# Fitting a helical minibinder to a bacterial nuclear transport factor 2 family protein

The site on this bacterial nuclear transport factor 2 family protein poses a mixed chemical problem. Leucine, isoleucine and tyrosine side chains offer a hydrophobic surface, but they lie beside a glutamate, a lysine and a heavily charged C-terminal tail. A binder has to cover the nonpolar part without stranding the polar groups around it.

Target sequence: MISRKAGDRFAREWEASWNSHDIDRIIGHYAEDVVLVSPIAGELLGDPEVRGIEPVRQYFTKGLQAYPDLRFEVLDVLCGVDSIVLHYVNQNGTRASEFMQLDPEGKVVRMVAHYSDTERGV

Starting binder, 73 residues: MKARLKTLARFLIVFSDEEERKELLENLSKYFSKEDLDVIIKFAQDFAKSKKNDSFEDFSEFKEEVIKEAKSR

Modelled complex:
Amino acid sequence: MISRKAGDRFAREWEASWNSHDIDRIIGHYAEDVVLVSPIAGELLGDPEVRGIEPVRQYFTKGLQAYPDLRFEVLDVLCGVDSIVLHYVNQNGTRASEFMQLDPEGKVVRMVAHYSDTERGV
Amino acid sequence: MKARLKTLARFLIVFSDEEERKELLENLSKYFSKEDLDVIIKFAQDFAKSKKNDSFEDFSEFKEEVIKEAKSR
């Protein structure tokens, strides 16, 4: 069971890492065998899964290049047995939720991204 | 819809060299109407201009091909 405090700490560090735009700091939250599942990857790349730390690093690097002003604000953290859900908003008011399965060291082994199509909550 | 189309357009530009861009546009055409694909392409052109246009010439050529293929679907 992931404690509320552990989940909040993870979310704050995750948020800070992304807002620093430092790819090494960001990728430090992810396991070497991570799998990212994203509808964007499916629609654009033909495969919704990005597998392994280096392909995920490249995918995230492209995201930072696409949005040089990228900034996240975590709005809520939901804690499960061995997973969390982060709900957050970006600099344009677009909401997203991410299911994140964590390993025993607290690294993300699987991440499933969910995006709102609206730039604000209407 | 608009937010996702903008993101896909930006990713199209940052993920692609010339060969990958054609394949990426073909992938997108499986999920989006001609009108949405036109919107993605317009956002991508605008974004590419803001990034110094290094691939703008090749992108224009691929736009014509992708629109023809989307019409055939």

Nothing described here was made or assayed, and all structures and binding effects are computed predictions.

In the starting model, the binder's first helix lay across the target's Ile40, Leu44, Tyr59 and the stretch from Lys62 to Tyr67. Its second helix ran beside the target's Glu43 to Leu45. Each mutant carried three mutations and was compared with the parent, meaning the best design up to that point.

## R10L, F15N and N27I

The binder's Arg10 hydrogen-bonded to the backbone of target Ala66, and its Asn27 to that of target Leu44. Binder Phe15 rested against the target's Leu44, Leu45, Tyr59 and Lys62. Replacing all three was predicted to diminish binding sharply, and the parent was kept. The mutant could not be placed reliably. It had traded hydrogen-bond donors for hydrocarbon and a hydrophobic ring for an amide, and any of these may have mattered.

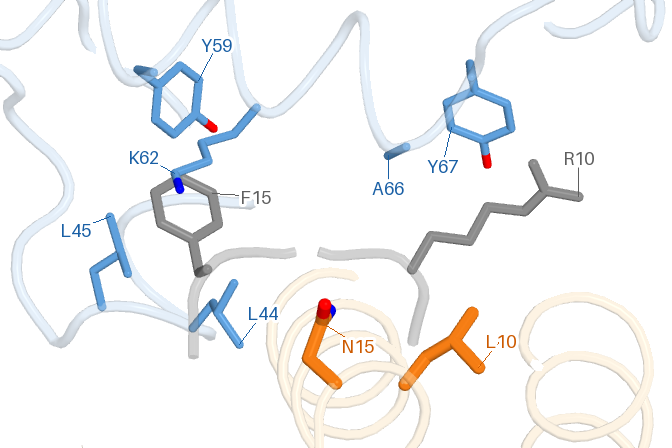
F15N and R10L are shown with the mutant laid onto the parent's pose, old side chains in gray, new ones in orange, and target residues including Leu44, Tyr59 and Ala66 in blue. Dashes in these pictures mark polar contacts in a single prediction; a bond that most other predictions lack is treated as absent in the text.

## L24F, N27F and Y31L

These mutations all fell in the binder's second helix, where Leu24 touched target Leu44 and Leu45, Asn27 bonded to the target backbone, and Tyr31 lay against target Glu43. Binding was predicted to diminish greatly, so none was retained. No dependable pose emerged. The added rings may have crowded the target's leucines, and phenylalanine could not supply the asparagine's hydrogen bond.

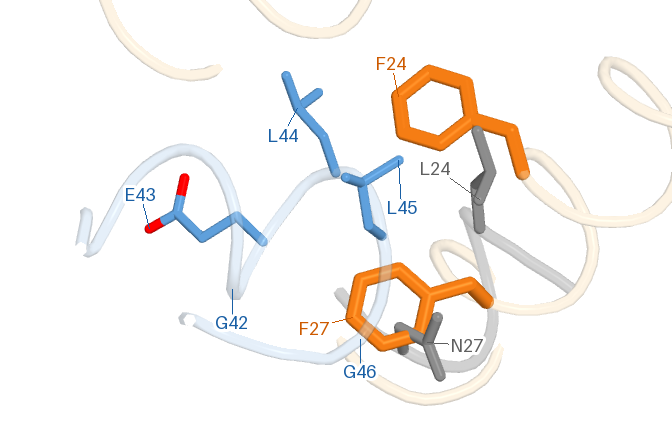
N27F and L24F are shown beside target residues Gly42 to Gly46.

## A3M, L12F and F47M

Binder Ala3 touched target Glu119, Leu12 grazed target Leu44, and Phe47, in the third helix, met target Ala66. This mutant was predicted to diminish binding and was dropped. None of the new side chains held a steady contact, and the pose shifted. The binder's Phe11 gained target Tyr67 and its Asn27 gained target Gly46, but its Lys6 salt bridge and Thr7 hydrogen bond were among the losses. Extra bulk at positions 3 or 12 may have reseated the first helix.

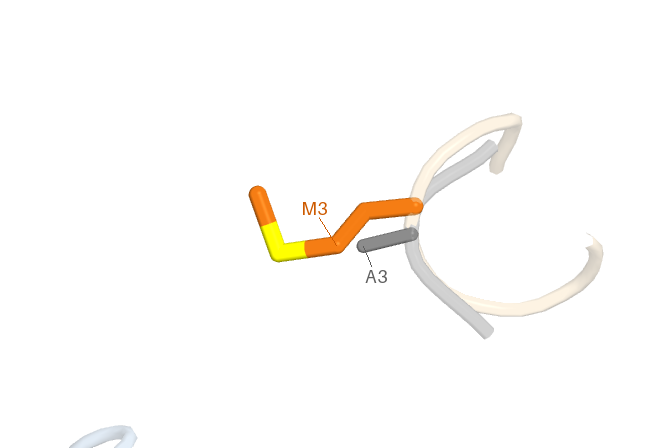
A3M is shown with the parent laid onto the new pose, with no target residue near enough to draw.

## K6E, L24A and K34I

The binder's Lys6 formed a salt bridge with target Glu119, Leu24 met the target's Leu44 and Leu45, and Lys34 had no lasting contact. The mutations were predicted to leave binding essentially unchanged, and the parent stayed. Binder Glu6 only brushed target Tyr67, Ala24 still reached target Leu44, and Ile34 made no steady contact. Neither the salt bridge nor a full leucine at position 24 seemed essential, although small rearrangements elsewhere may have offset their loss.

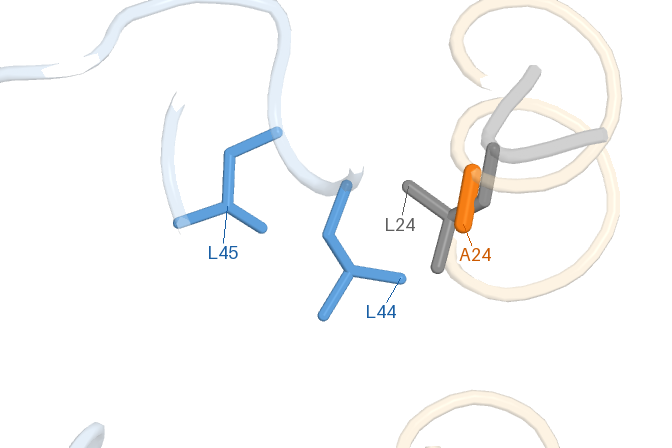
L24A is shown next to target Leu44 and Leu45.

## R10E, F11N and F47W

Binder Phe11 sat at the center of the interface, among the target's Ile40, Leu44, Tyr59, Gly63 and Ala66. Binder Arg10 and Phe47 also touched that alanine. The prediction was for severely diminished binding, and the mutant was discarded. Its position on the target was uncertain. An amide in so nonpolar a setting would probably give up water for little return, though the charge reversal and the larger tryptophan could also have contributed.

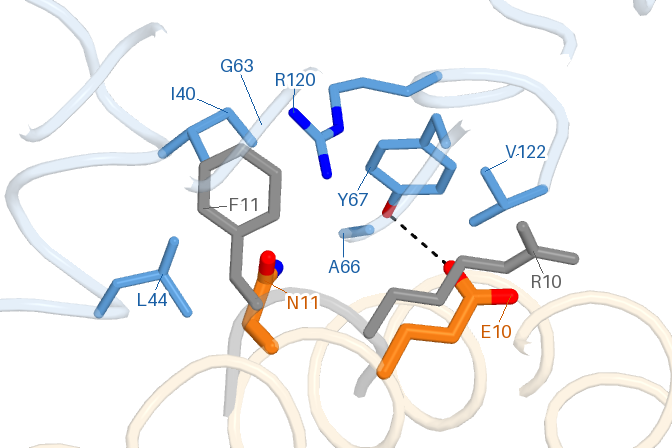
F11N and R10E are shown with target residues including Ile40, Leu44, Ala66 and Tyr67.

## R10E, F15L and F47H

This mutant altered the binder's Arg10 and Phe47, both in contact with target Ala66, together with Phe15 on the target's leucine pair. It was predicted to diminish binding by a wide margin and went no further. No trustworthy pose was found, even with binder Phe11 intact. Glutamate cannot donate the hydrogen bond that arginine did, and leucine covers less surface than phenylalanine, but their effects could not be separated.

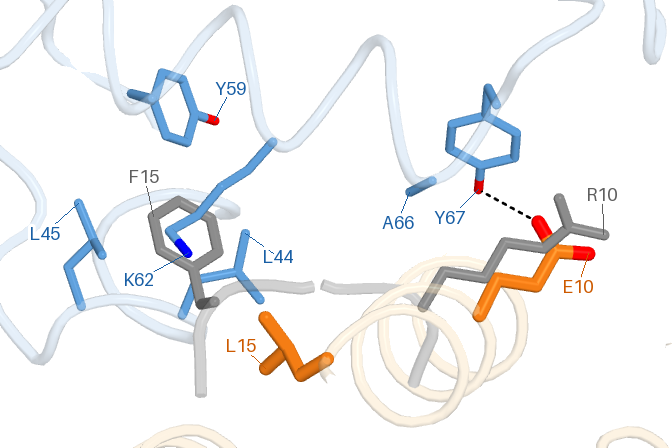
R10E and F15L are shown near the target's Leu44, Leu45, Tyr59, Lys62, Ala66 and Tyr67.

## T7F, R10F and L24V

Binder Thr7 hydrogen-bonded to target Tyr67, which binder Arg10 also touched, while Leu24 met the target's leucines. A steep fall in binding was predicted, leaving the parent in place. The model could not settle on an arrangement. Since position 24 had accepted alanine, suspicion fell more on the phenylalanines, which put bulky rings where hydrogen-bonding side chains had been.

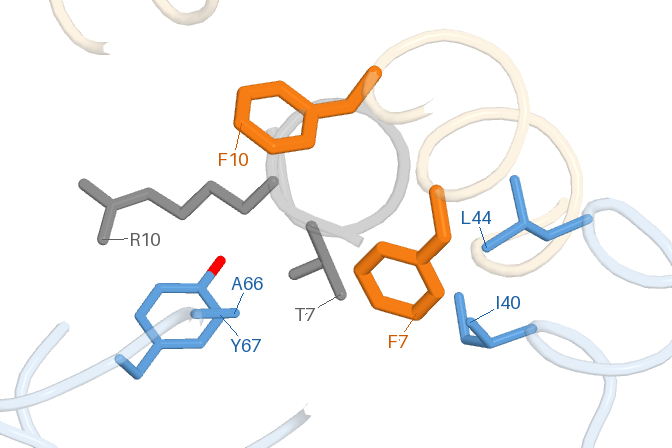
T7F and R10F are shown near target Ile40, Leu44, Ala66 and Tyr67, with the mutant laid onto the parent's pose.

## R4K, K6E and F47I

The binder's Arg4 lay against target Ile40 and formed salt bridges with target Glu43 and Asp117. Lys6 paired with target Glu119, and Phe47 touched target Ala66. Together the mutations were predicted to diminish binding, and they were not kept. The pose was unreliable. K6E had been tolerated earlier, which pointed tentatively to the other two. Lysine keeps the charge but lacks arginine's broad guanidinium group, which is better suited to bridging carboxylates.

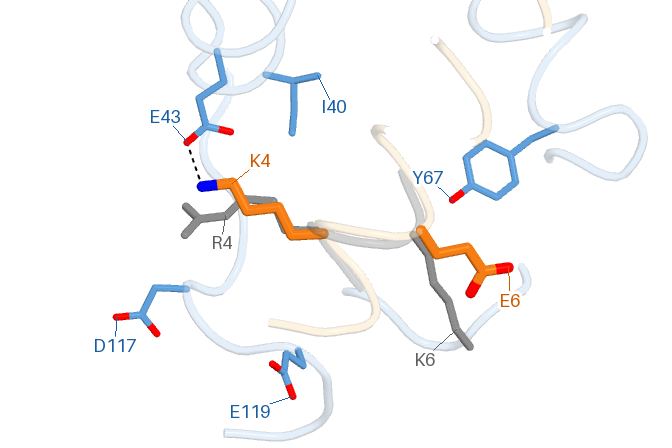
R4K and K6E are shown with target Ile40, Glu43, Tyr67, Asp117 and Glu119.

## R10A, F15L and L24F

Binder Arg10 bonded to the backbone of target Ala66, while Phe15 and Leu24 shared the target's Leu44 and Leu45. Predicted binding was greatly diminished, so the parent stood. No credible placement resulted. Alanine removed the arginine's hydrogen-bonding group, and moving the ring from position 15 to 24 apparently did not preserve the fit.

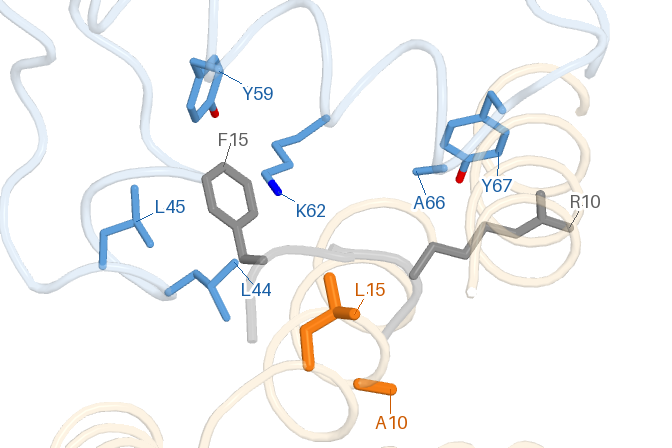
F15L and R10A are shown on the parent's pose, facing target residues including Leu44, Leu45, Tyr59 and Ala66.

## K6R, L12M and F15L

Here the binder's Lys6 had paired with target Glu119, Leu12 had skimmed target Leu44, and Phe15 had spanned the target's Leu44, Leu45, Tyr59 and Lys62. Though chemically conservative, the set was predicted to diminish binding and was rejected. Binder Arg6 only grazed target Tyr67, and Met12 remained marginal. Leu15 kept just target Lys62, suggesting that leucine was too small to cover the hydrophobic patch.

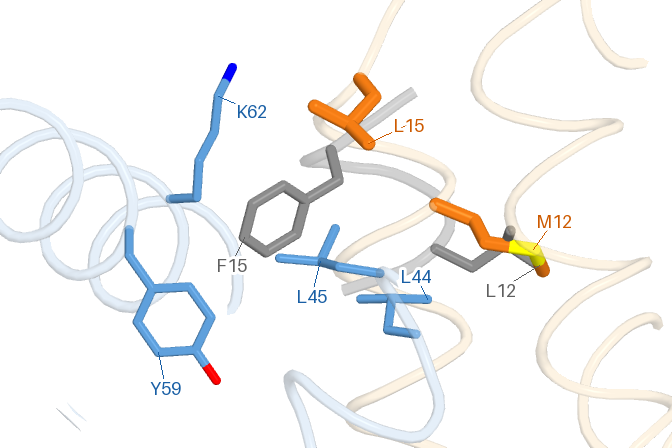
F15L and L12M are shown with target Leu44, Leu45, Tyr59 and Lys62.

## A3E, L12V and F15L

Binder Ala3 lay against target Glu119, Leu12 was at the fringe of target Leu44, and Phe15 covered the hydrophobic patch. Diminished binding was predicted, and the parent was retained. The new Glu3 hydrogen-bonded to target Asn92, and Val12 stayed peripheral. Leu15 again reached only target Lys62, while binder Phe11 and Leu24 also lost packing and Lys6 lost its salt bridge. The repeated retreat at position 15 made F15L the likeliest cause.

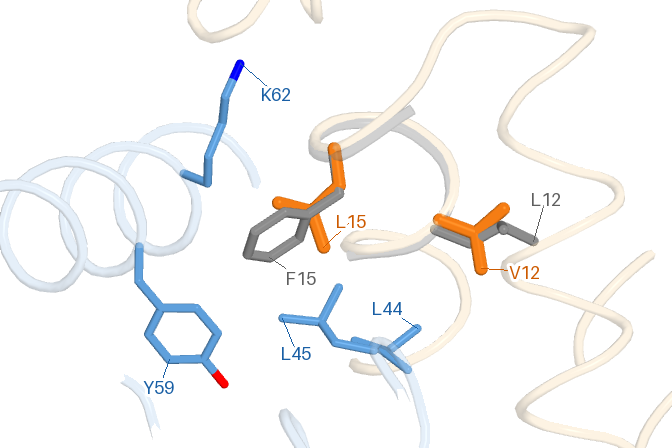
F15L and L12V are shown facing target Leu44, Leu45, Tyr59 and Lys62.

## K2H, F11D and N27I

The binder's Lys2 just reached target Asp117, Phe11 occupied the hydrophobic center, and Asn27 bonded to the backbone of target Leu44. These mutations were predicted to diminish binding drastically and were abandoned. The complex had no well-defined pose. Burying a carboxylate among nonpolar residues is usually costly, and the asparagine's hydrogen-bonding group was removed as well.

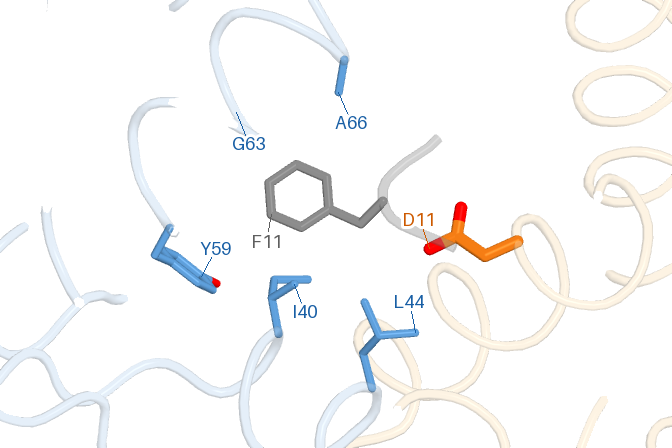
F11D is shown among target Ile40, Leu44, Tyr59, Gly63 and Ala66, with the mutant laid onto the parent's pose.

## K6G, V14A and L28I

Binder Lys6 paired with target Glu119, Val14 nestled against the target's Lys62, Gln65 and Ala66, and Leu28 touched target Glu43 and Leu44. The combination was predicted to diminish binding, and the parent remained. Without a reliable pose, the cause was unclear. Glycine may have loosened the first helix, or alanine may have left a gap where valine had fitted.

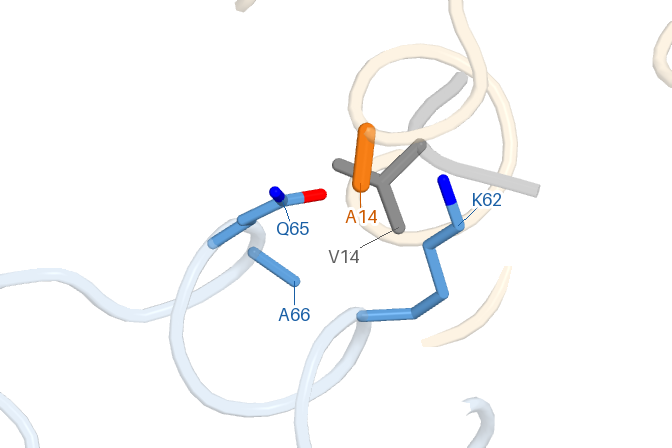
V14A is shown beside target Lys62, Gln65 and Ala66.

## A3E, L12V and D17E

Binder Ala3 touched target Glu119, Leu12 grazed target Leu44, and Asp17 sat in a loop with no steady target contact. This mutant was predicted to boost binding and became the parent, carrying all three mutations forward.

Glu3 lightly touched the target's Tyr67, Asn92, Thr94 and Asp117, while Val12 and Glu17 made no new contacts. Binder Arg4 gained packing and a backbone hydrogen bond with target Asp117, plus a hydrogen bond to target Thr118. Binder Lys6 lost its salt bridge, and Leu8 left target Ile40. A closer fit around Arg4 may explain the gain. A3E and L12V had fared worse alongside F15L, which strengthened the case for Phe15, although D17E also differed between those mutants.

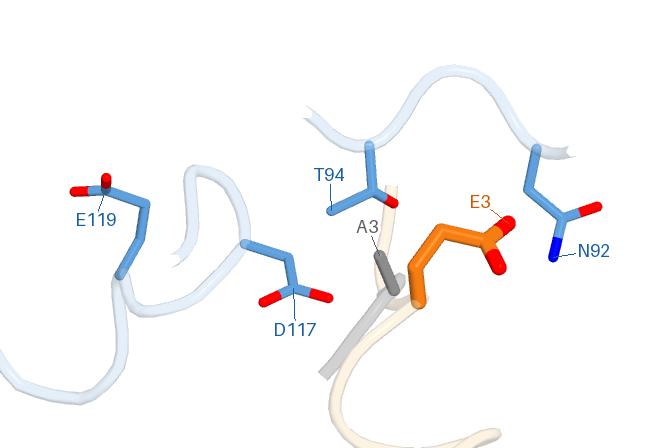
A3E is shown near target Asn92, Thr94, Asp117 and Glu119.

## L28I, F32Y and D36Q

In the new parent, binder Leu28 touched target Glu43 and Leu44, Phe32 lay against target Glu43 and Arg120, and Asp36 had no stable contact. A large boost in binding was predicted, and this mutant became the parent with all three mutations.

Ile28 kept target Leu44 and made a backbone-to-backbone hydrogen bond with target Glu43. Tyr32 hydrogen-bonded to that glutamate and rested against target Glu119 and Arg120. Gln36 bonded to the backbone of target Glu119, and binder Tyr31 gained a backbone bond with target Gly121. Binder Arg4 lost its bond to target Thr118 and came close to the like charge of target Arg120. The added hydroxyl and amide probably helped secure the target's tail, but no mutation was isolated, and L28I had also appeared in a weaker mutant.

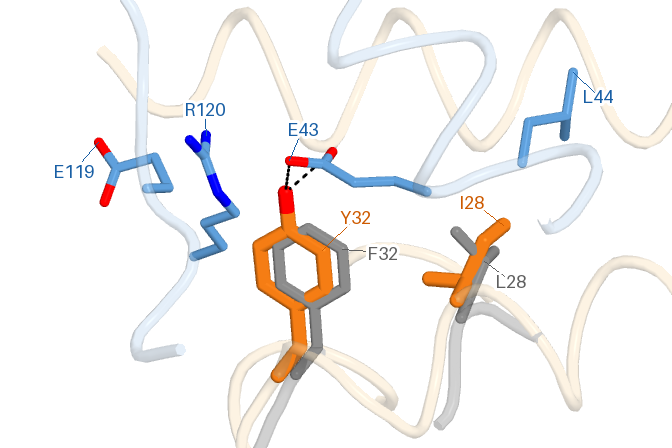
F32Y and L28I are shown with target Glu43, Leu44, Glu119 and Arg120.

## T7I, Y31A and Q36D

Binder Thr7 hydrogen-bonded to target Tyr67, Tyr31 lay against the target's Glu43, Arg120 and Val122, and Gln36 held the backbone of target Glu119. The changes were predicted to diminish binding and were not adopted. Ile7 kept a backbone bond to target Tyr67 and added packing against target Ile40, but had no hydroxyl to offer. Ala31 scarcely reached target Glu43, and Asp36 lost contact. Releasing the tail was a plausible cause, consistent with the preceding gain.

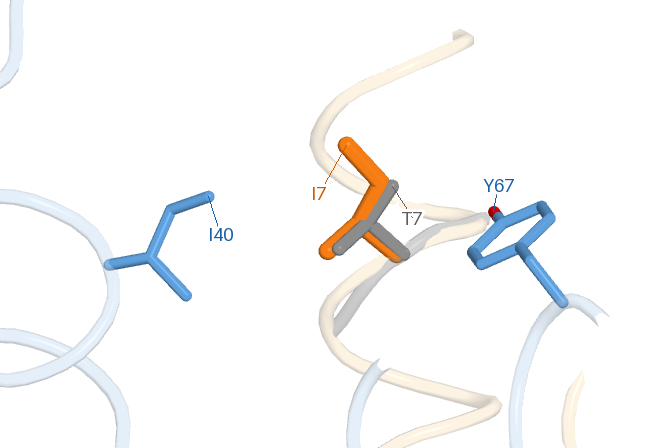
T7I is shown between target Ile40 and Tyr67.

## T7M, R10V and Y32W

The binder's Thr7, Arg10 and Tyr32 hydrogen-bonded to the target's Tyr67, Ala66 and Glu43, respectively. This mutant was predicted to diminish binding heavily, so the parent held. It yielded no convincing pose. Methionine and valine could not replace the polar groups, and tryptophan presents its donor in a different place from tyrosine, so several bonds may have gone at once.

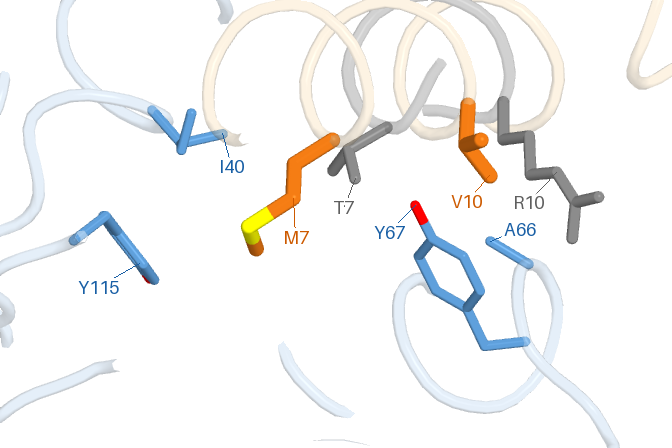
T7M and R10V are shown near target Ile40, Ala66, Tyr67 and Tyr115.

## L5F, Y31Q and Y32E

Binder Leu5 brushed target Glu119, while Tyr31 and Tyr32 both lay against target Glu43 and the tail. Binding was predicted to be much diminished, and the mutations were discarded. Phe5 held no steady contact. Gln31 found the backbone of target Gly42, and both it and Glu32 touched target Glu43, but neither retained the tail. Binder Glu3 also lost target Asn92. The missing rings and repulsion between binder Glu32 and target Glu43 were the likely reasons.

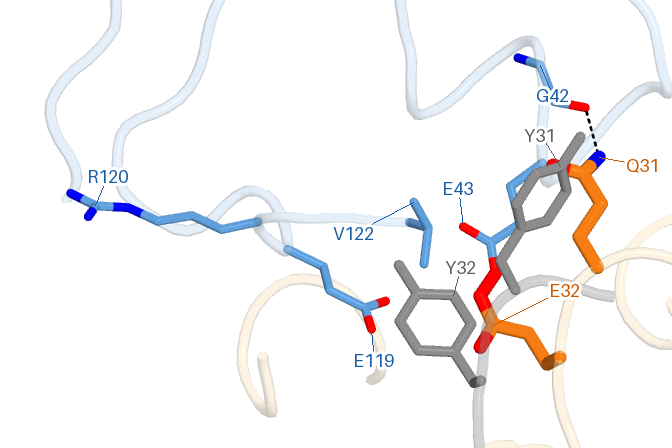
Y31Q and Y32E are shown with target Gly42, Glu43, Glu119, Arg120 and Val122.

## R4Q, Y32K and F47A

Binder Arg4 bridged target Glu43 and Asp117, Tyr32 bonded to the same glutamate, and Phe47 touched target Ala66. The prediction was a major loss of binding, and the parent was kept. The mutant could not be positioned with confidence. Glutamine cannot form salt bridges, and a lysine at position 32 apparently did not compensate, perhaps because target Arg120 was nearby. Removing Phe47 may also have weakened the binder's own fold.

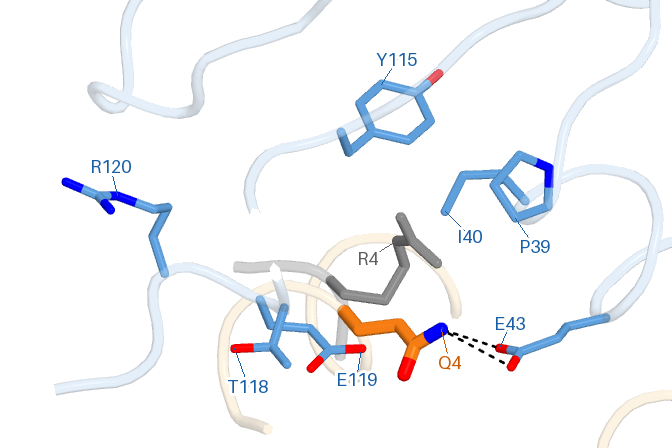
R4Q is shown with target residues including Ile40, Glu43, Glu119 and Arg120.

## The resulting design

The best design overall carried A3E, L12V, D17E, L28I, F32Y and D36Q. It was predicted to bind far better than the starting design, with a confidently modelled interface.

Final binder: MKERLKTLARFVIVFSEEEERKELLENISKYYSKEQLDVIIKFAQDFAKSKKNDSFEDFSEFKEEVIKEAKSR

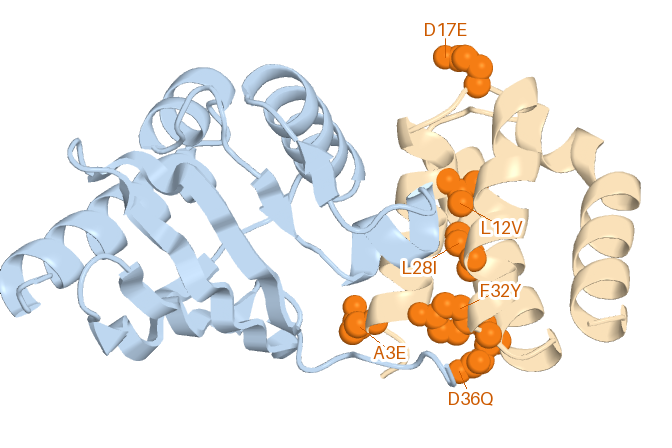
The whole final complex is shown with the target in pale blue, the binder in pale orange, and the side chains that differ from the start as orange spheres.

## What the predictions favor

Because mutations always came in groups, the preferences at single positions are inferences. The predictions favor phenylalanines at binder positions 11 and 15, covering the target's Ile40, Leu44, Leu45 and Tyr59, with Val14 beside them. Polar residues at either position, or leucine at 15, appeared only in mutants predicted to bind less well.

Around that center, the predictions favor side chains that answer the target's polar groups. Binder Arg4 paired with target Glu43 and Asp117, Thr7 bonded to target Tyr67, and Arg10 and Asn27 bonded to the target backbone. Hydrophobic replacements at positions 7, 10 and 27 never accompanied a gain, nor did any replacement of Arg4 or Phe47.

The largest predicted boost came with closer engagement of target Glu43 and the tail, through binder Ile28, Tyr31, Tyr32 and Gln36. That region appears to suit aromatic rings and neutral hydrogen-bond donors, and the models argue against a charge at position 32 or a smaller residue at 31. Binder positions 6, 24 and 34 looked more forgiving, although phenylalanine at 24 and glycine at 6 are best avoided on this evidence.